User: The target is large ribosomal subunit protein uL14: MEAIKADITQGLEKGSLITCADNTGARELKITSVMGYQGRKNRHPKAGLGDTITVSVTKGTPEMRRQVLEAVVVRQRKPIRRPDGTRVKFEDNAAVIIDDLGEPRGTEIKGPISREVAERYGTIASTATMIV

The starting minibinder is: DRVVSIKLFRDPEGYLVVRLRFESGVVVKLKAKPEIFAQFATKIAYQVNRLVRSLTLEELEERIEIVENEYLKEEDVEKFEDFLKKLKEIKANQ

This is the structural model for those sequences.
Amino acid sequence: MEAIKADITQGLEKGSLITCADNTGARELKITSVMGYQGRKNRHPKAGLGDTITVSVTKGTPEMRRQVLEAVVVRQRKPIRRPDGTRVKFEDNAAVIIDDLGEPRGTEIKGPISREVAERYGTIASTATMIV
Amino acid sequence: DRVVSIKLFRDPEGYLVVRLRFESGVVVKLKAKPEIFAQFATKIAYQVNRLVRSLTLEELEERIEIVENEYLKEEDVEKFEDFLKKLKEIKANQ
Repeated sequence: MEAIKADITQGLEKGSLITCADNTGARELKITSVMGYQGRKNRHPKAGLGDTITVSVTKGTPEMRRQVLEAVVVRQRKPIRRPDGTRVKFEDNAAVIIDDLGEPRGTEIKGPISREVAERYGTIASTATMIV
Repeated sequence: DRVVSIKLFRDPEGYLVVRLRFESGVVVKLKAKPEIFAQFATKIAYQVNRLVRSLTLEELEERIEIVENEYLKEEDVEKFEDFLKKLKEIKANQ
């Protein structure tokens, strides 16, 4: 990673509905908690690109529905600011489901993911077909 | 997943935007203030080329357009045209 990183606005909170971007059978996820938060000082936890979240599956195959799983955010609607001054904005919020080892549970990711996620998660990067 | 449209425009906040729509329905915007866009036009062109690698040059030309809206200034058109020249050169050399 470079010494200067992208500025990722964290705008996803508990209760947010987001797209599942993988092929596990989950279609829609509800954020139930945000992990790895910085000290939890005087603010509500929010997630952004590259954060690990706990989700419940609200739409999907019968096998997947109602499961509580971990996921990594791979797209977000809030713009991110890269060190060169460019900004990237997706028009959806999306995550991919991971297992206990942090590996993607699915074998395929639908649509592009951000470079910031790919740099942090090599196995997600190798599963993605497009990196923005 | 292939890019099906690319639109170039100035948004109300003054950013020059490259908006890409993919077959999947996912939309991505790459944007920068005009002076930054011009300064980094080659870098932006390489990034866009990675996303459109599967397109022929003919397909790229068919799917990309400069959108003349109320915010677009003449100097912005020049910046987009410079960007497009760079993008086409990069793609022709792959």

Where do they meet?

Reply: The binder's third strand pairs with the target's backbone at Arg87, Lys89 and Glu91. Its second strand and first helix help cover the target's Asp84, Thr86, Pro112, Met130 and Val132. All structures and binding effects here are computed, not measured. Each trial modifies the incumbent, the best design so far.

User: What happens with binder Val26 to Lys plus Leu30 to Trp?

Reply: On the third strand, Val26 touches target Arg75 and Pro112, and Leu30 touches target Val88. The variant ranks far lower, with no reliable placement. Charge near Arg75 or tryptophan's bulk could be responsible.

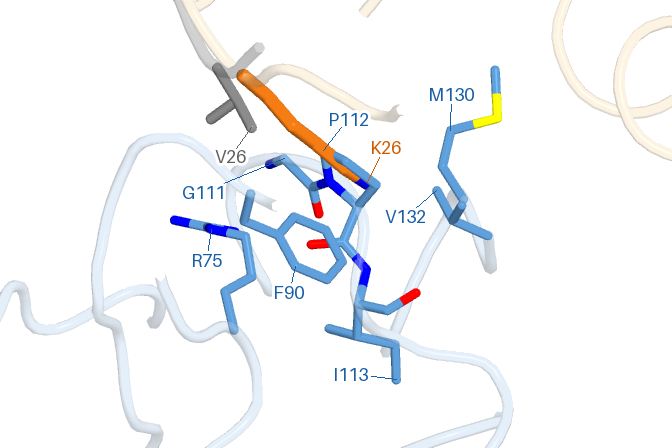
Val26 to Lys, overlaid on the earlier pose, with the old side chain gray, the new orange, and target residues including Arg75 and Pro112 blue. The close-ups each come from a single predicted structure, whose polar contacts are dashed; the description keeps to bonds found in a majority of the models.

User: And Val26 to Glu alone?

Reply: This replaces the same valine against target Arg75 and Pro112. Predicted binding is far weaker, and no convincing complex forms. Despite the nearby arginine, this spot probably needs a compact nonpolar group.

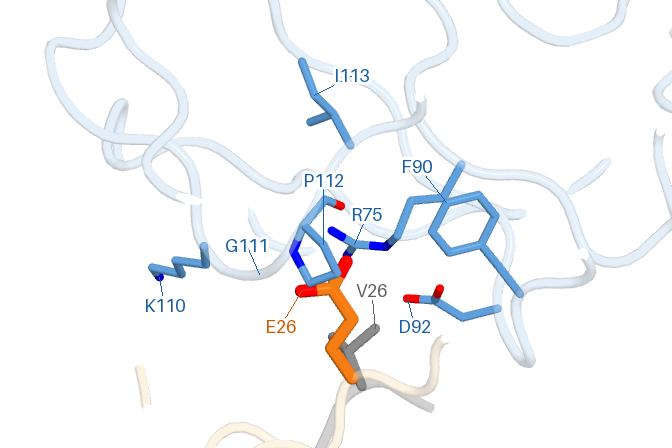
Val26 to Glu, overlaid on the earlier pose near target Arg75 and Pro112.

User: Phe22 to Tyr with Leu51 to Phe?

Reply: Second-strand Phe22 rests against target Pro112 and Met130, and first-helix Leu51 meets target Val132. This is a much poorer predicted binder, without a dependable pose. Either larger side chain might crowd this nonpolar patch.

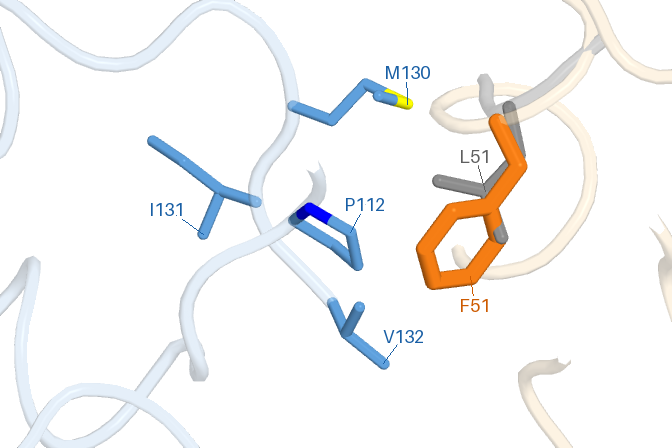
Leu51 to Phe near target Met130 and Val132.

User: What about Phe22 to Tyr by itself?

Reply: The ring contacting target Pro112 and Met130 gains only a hydroxyl. The design ranks far lower and cannot be placed reliably. Burying that polar group is probably costly.

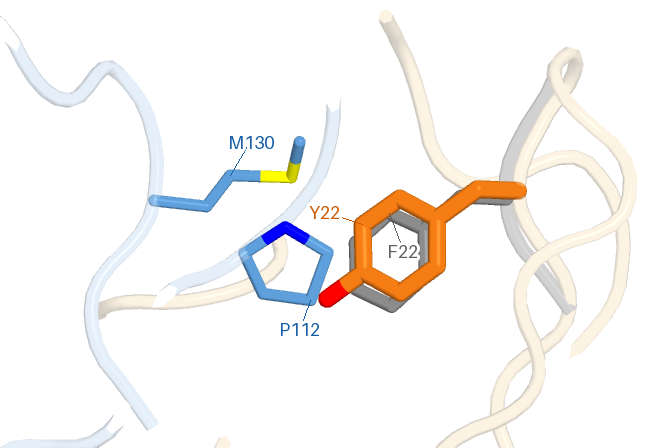
Phe22 to Tyr beside target Pro112 and Met130.

User: Lys29 to Glu with Gln47 to Leu?

Reply: Third-strand Lys29 lies against target Lys89, bonds to its backbone and forms a salt bridge with target Glu91. First-helix Gln47 grazes target Arg82. By the model, the variant is far less likely to bind. With no trustworthy pose, the cause is unclear.

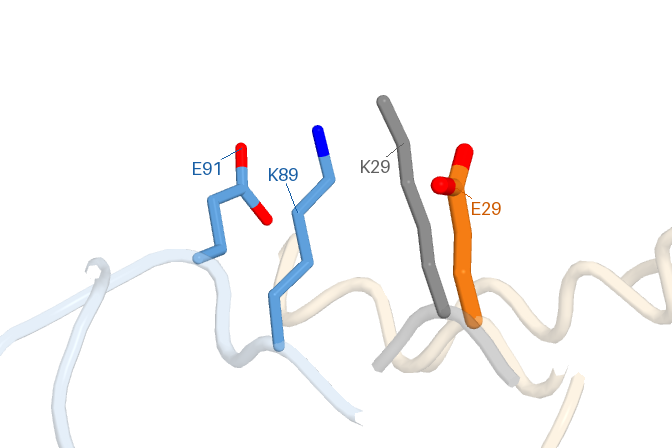
Lys29 to Glu near target Lys89 and Glu91.

User: And Lys29 to Glu alone?

Reply: Again this removes the lysine touching target Lys89 and Glu91. It ranks higher and becomes the incumbent. Glu29 keeps the backbone bond but sits near the like-charged Glu91, so the contacts do not readily explain the gain. Relief from repulsion by Lys89 may contribute. The previous loss now points to Gln47 to Leu, at least alongside Glu29.

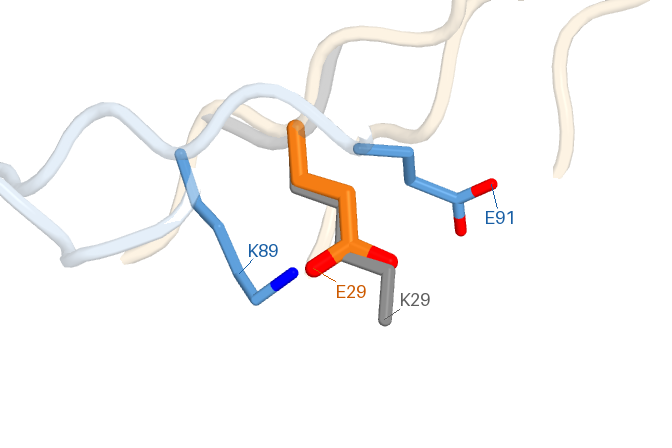
Lys29 to Glu beside target Lys89 and Glu91.

User: How does Lys31 to Ser fare?

Reply: Third-strand Lys31 pairs with the backbone of target Arg87. The variant is predicted to bind more tightly and is carried forward. Ser31 retains that pairing, while binder Glu13 gains a salt bridge to Arg87, and binder Glu29 and Leu30 settle against target Lys89 and Val132, respectively. Removing a positive charge beside Arg87 plausibly helps.

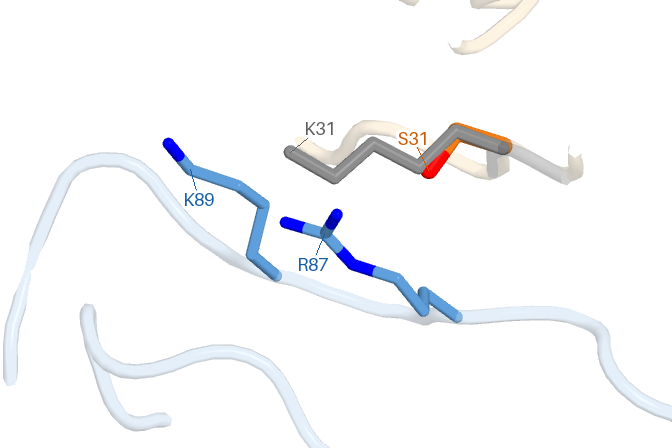
Lys31 to Ser near target Arg87 and Lys89.

User: Glu29 to Asn with Phe40 to Gln?

Reply: Glu29 contacts target Lys89, close to target Glu91, and first-helix Phe40 leans on target Asp84. This is a better predicted binder and the new incumbent. Asn29 keeps the Lys89 contacts and hydrogen-bonds to Glu91, which regains its starting salt bridge with binder Arg19. Gln40 reaches target Thr86 as well as Asp84. Both neutral amides seem suited to these polar surroundings, but neither substitution can be credited alone.

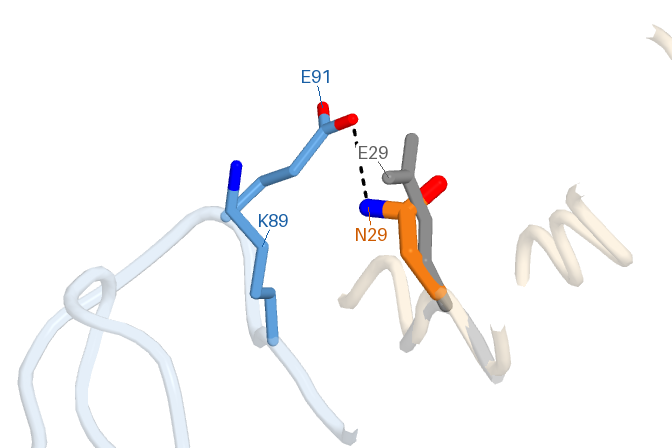
Glu29 to Asn beside target Lys89 and Glu91.

User: What does Gln40 to Arg do?

Reply: Gln40 touches target Asp84 and Thr86. The ranking is about the same, so the incumbent stays. Arg40 touches only Asp84, without the salt bridge their charges might suggest.

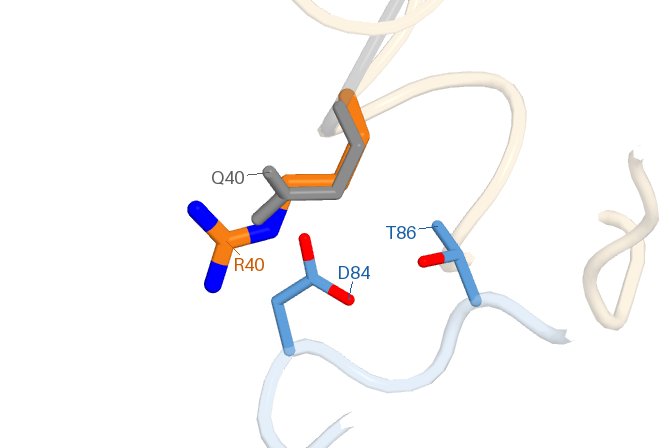
Gln40 to Arg near target Asp84 and Thr86.

User: Tyr15 to Val with Asn29 to Ser?

Reply: Second-strand Tyr15 lies against target Arg87 and hydrogen-bonds to it, while Asn29 engages target Lys89 and Glu91. Predicted binding hardly changes, and neither substitution is kept. Val15 merely brushes Arg87, and Ser29 holds only the backbone bond to Lys89. The lost side-chain bonds appear dispensable.

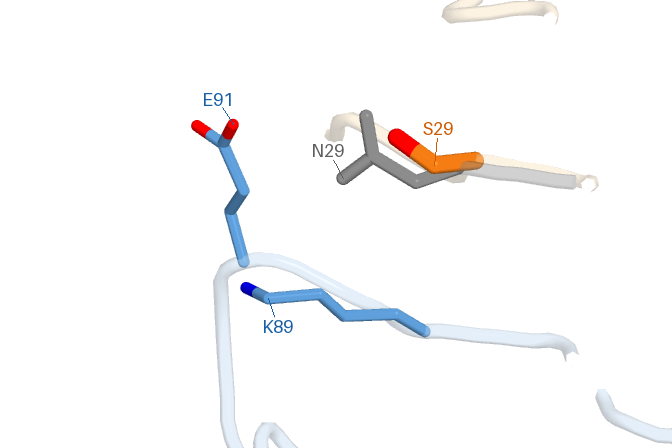
Asn29 to Ser beside target Lys89 and Glu91.

User: And Glu75 to Lys?

Reply: Glu75, on the binder's third helix, has no lasting target contact. The variant ranks about level and is set aside. Lys75 makes no steady contact either, probably being too distant to matter.

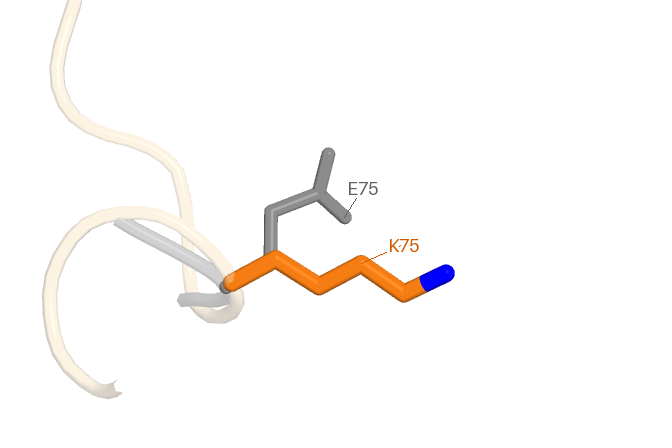
Glu75 to Lys, with no target residue close enough to draw.

User: How about Gln40 to Leu?

Reply: Gln40 still meets target Asp84 and Thr86. The result is a comparable predicted binder, leaving the incumbent in place. Leu40 contacts only Asp84, and binder Asn29 adds a hydrogen bond to the backbone of target Lys89. Position 40 seems to accept varied chemistry.

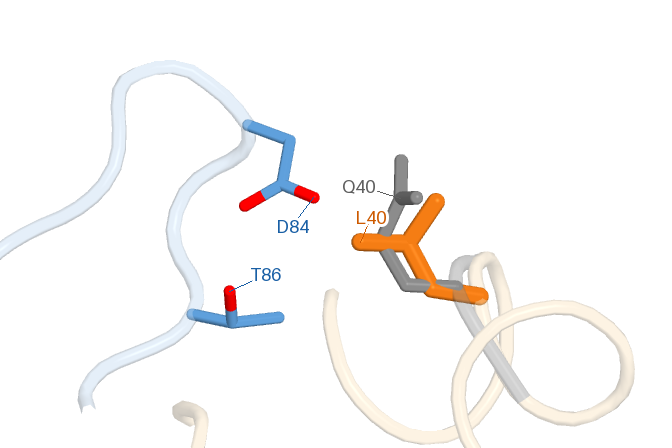
Gln40 to Leu near target Asp84 and Thr86.

User: Glu13 to Trp?

Reply: In the incumbent, this loop glutamate only skims target Arg87. By the model, binding is about equally likely, and Glu13 stays. Trp13 finds no stable contact, suggesting that this position contributes little here.

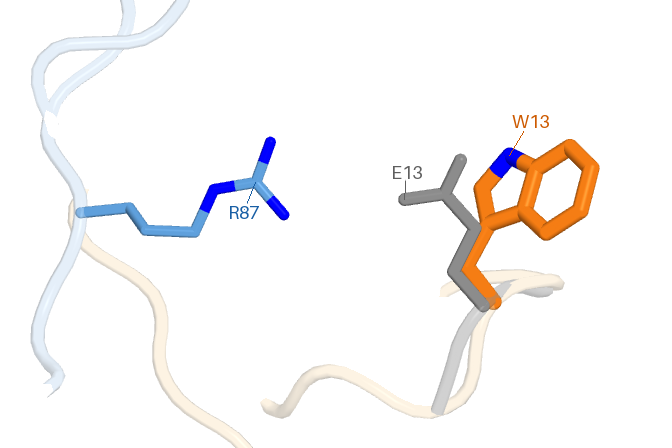
Glu13 to Trp near target Arg87.

User: What about Gln47 to Asp?

Reply: Gln47 lightly touches target Arg82 and Arg115. The design ranks about the same and is not adopted. Asp47 forms a salt bridge with Arg115, whose benefit may be offset by the cost of shedding water.

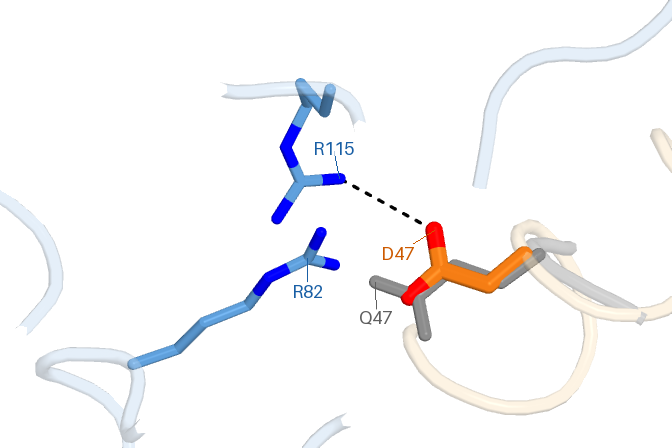
Gln47 to Asp near target Arg82 and Arg115.

User: Glu13 to Ala with Val26 to Trp?

Reply: Glu13 grazes target Arg87, and Val26 sits against target Arg75 and Pro112. The variant is predicted to bind far more weakly. Ala13 has no steady contact, while Trp26 spreads onto target Lys110 and Gly111 as well. Pro112 gains binder Val28 but loses binder Phe22, and binder Val27 and Asn29 lose their hydrogen bonds to target Glu91. The bulky ring probably disrupts the strand pairing, though its effect is not isolated.

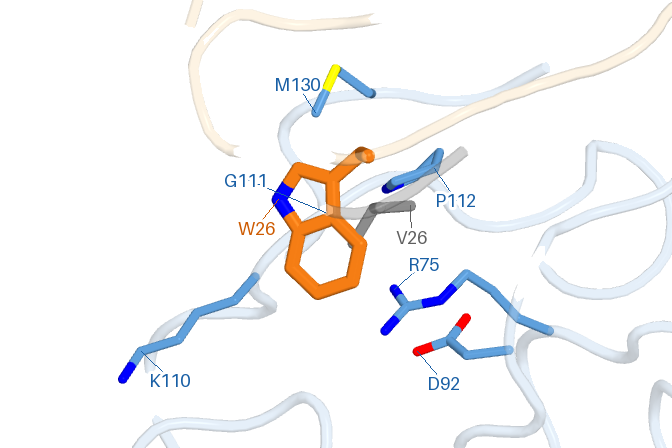
Val26 to Trp among target Arg75, Lys110, Gly111 and Pro112.

User: Val26 to Ser with Ile36 to Lys?

Reply: Val26 contacts target Arg75 and Pro112, and first-helix Ile36 covers target Gly85. This ranks far lower than the incumbent. Ser26 keeps only Pro112, which binder Val28 now also touches. Lys36 just brushes target Asp84, and binder Gln40 loses target Thr86. Poorer nonpolar packing at either substituted position could explain the drop.

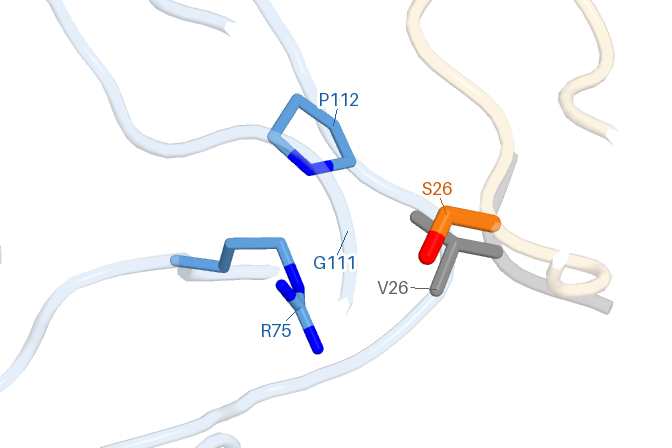
Val26 to Ser near target Arg75, Gly111 and Pro112.

User: Which design ranks highest overall?

Reply: The one carrying Lys29 to Asn, Lys31 to Ser and Phe40 to Gln. It ranks far higher than the start, with a confidently predicted interface.

Its sequence is: DRVVSIKLFRDPEGYLVVRLRFESGVVVNLSAKPEIFAQQATKIAYQVNRLVRSLTLEELEERIEIVENEYLKEEDVEKFEDFLKKLKEIKANQ

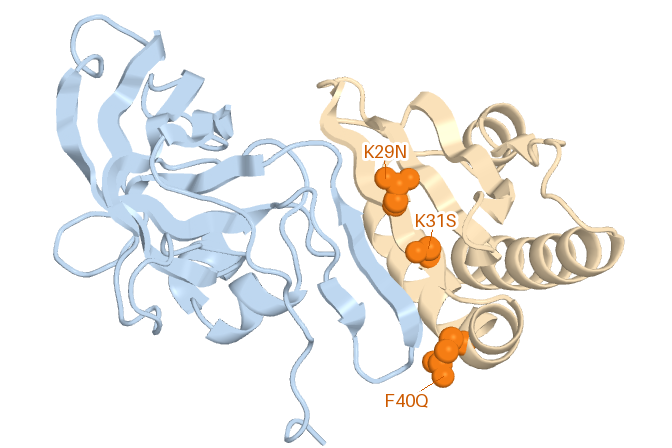
The final complex, with the target pale blue, the binder pale orange and side chains differing from the start as orange spheres.

User: What does this target want from a binder?

Reply: The predictions favor a strand pairing through binder positions 27, 29 and 31 with target Glu91, Lys89 and Arg87. Small, neutral polar side chains suit 29 and 31, where lysine is disfavored. Beside that pairing, they favor compact, nonpolar Val26 and hydroxyl-free Phe22 around target Pro112. Binder Val28, Leu30, Ile36, Ile44 and Leu51 supply further nonpolar packing, though none is tested alone.

Binder position 40 accepts Gln, Arg or Leu, positions 13 and 75 seem to matter little, and an added salt bridge need not help. The predictions argue against tyrosine at 22, charge at 26, and probably bulk at 26 or leucine at 47.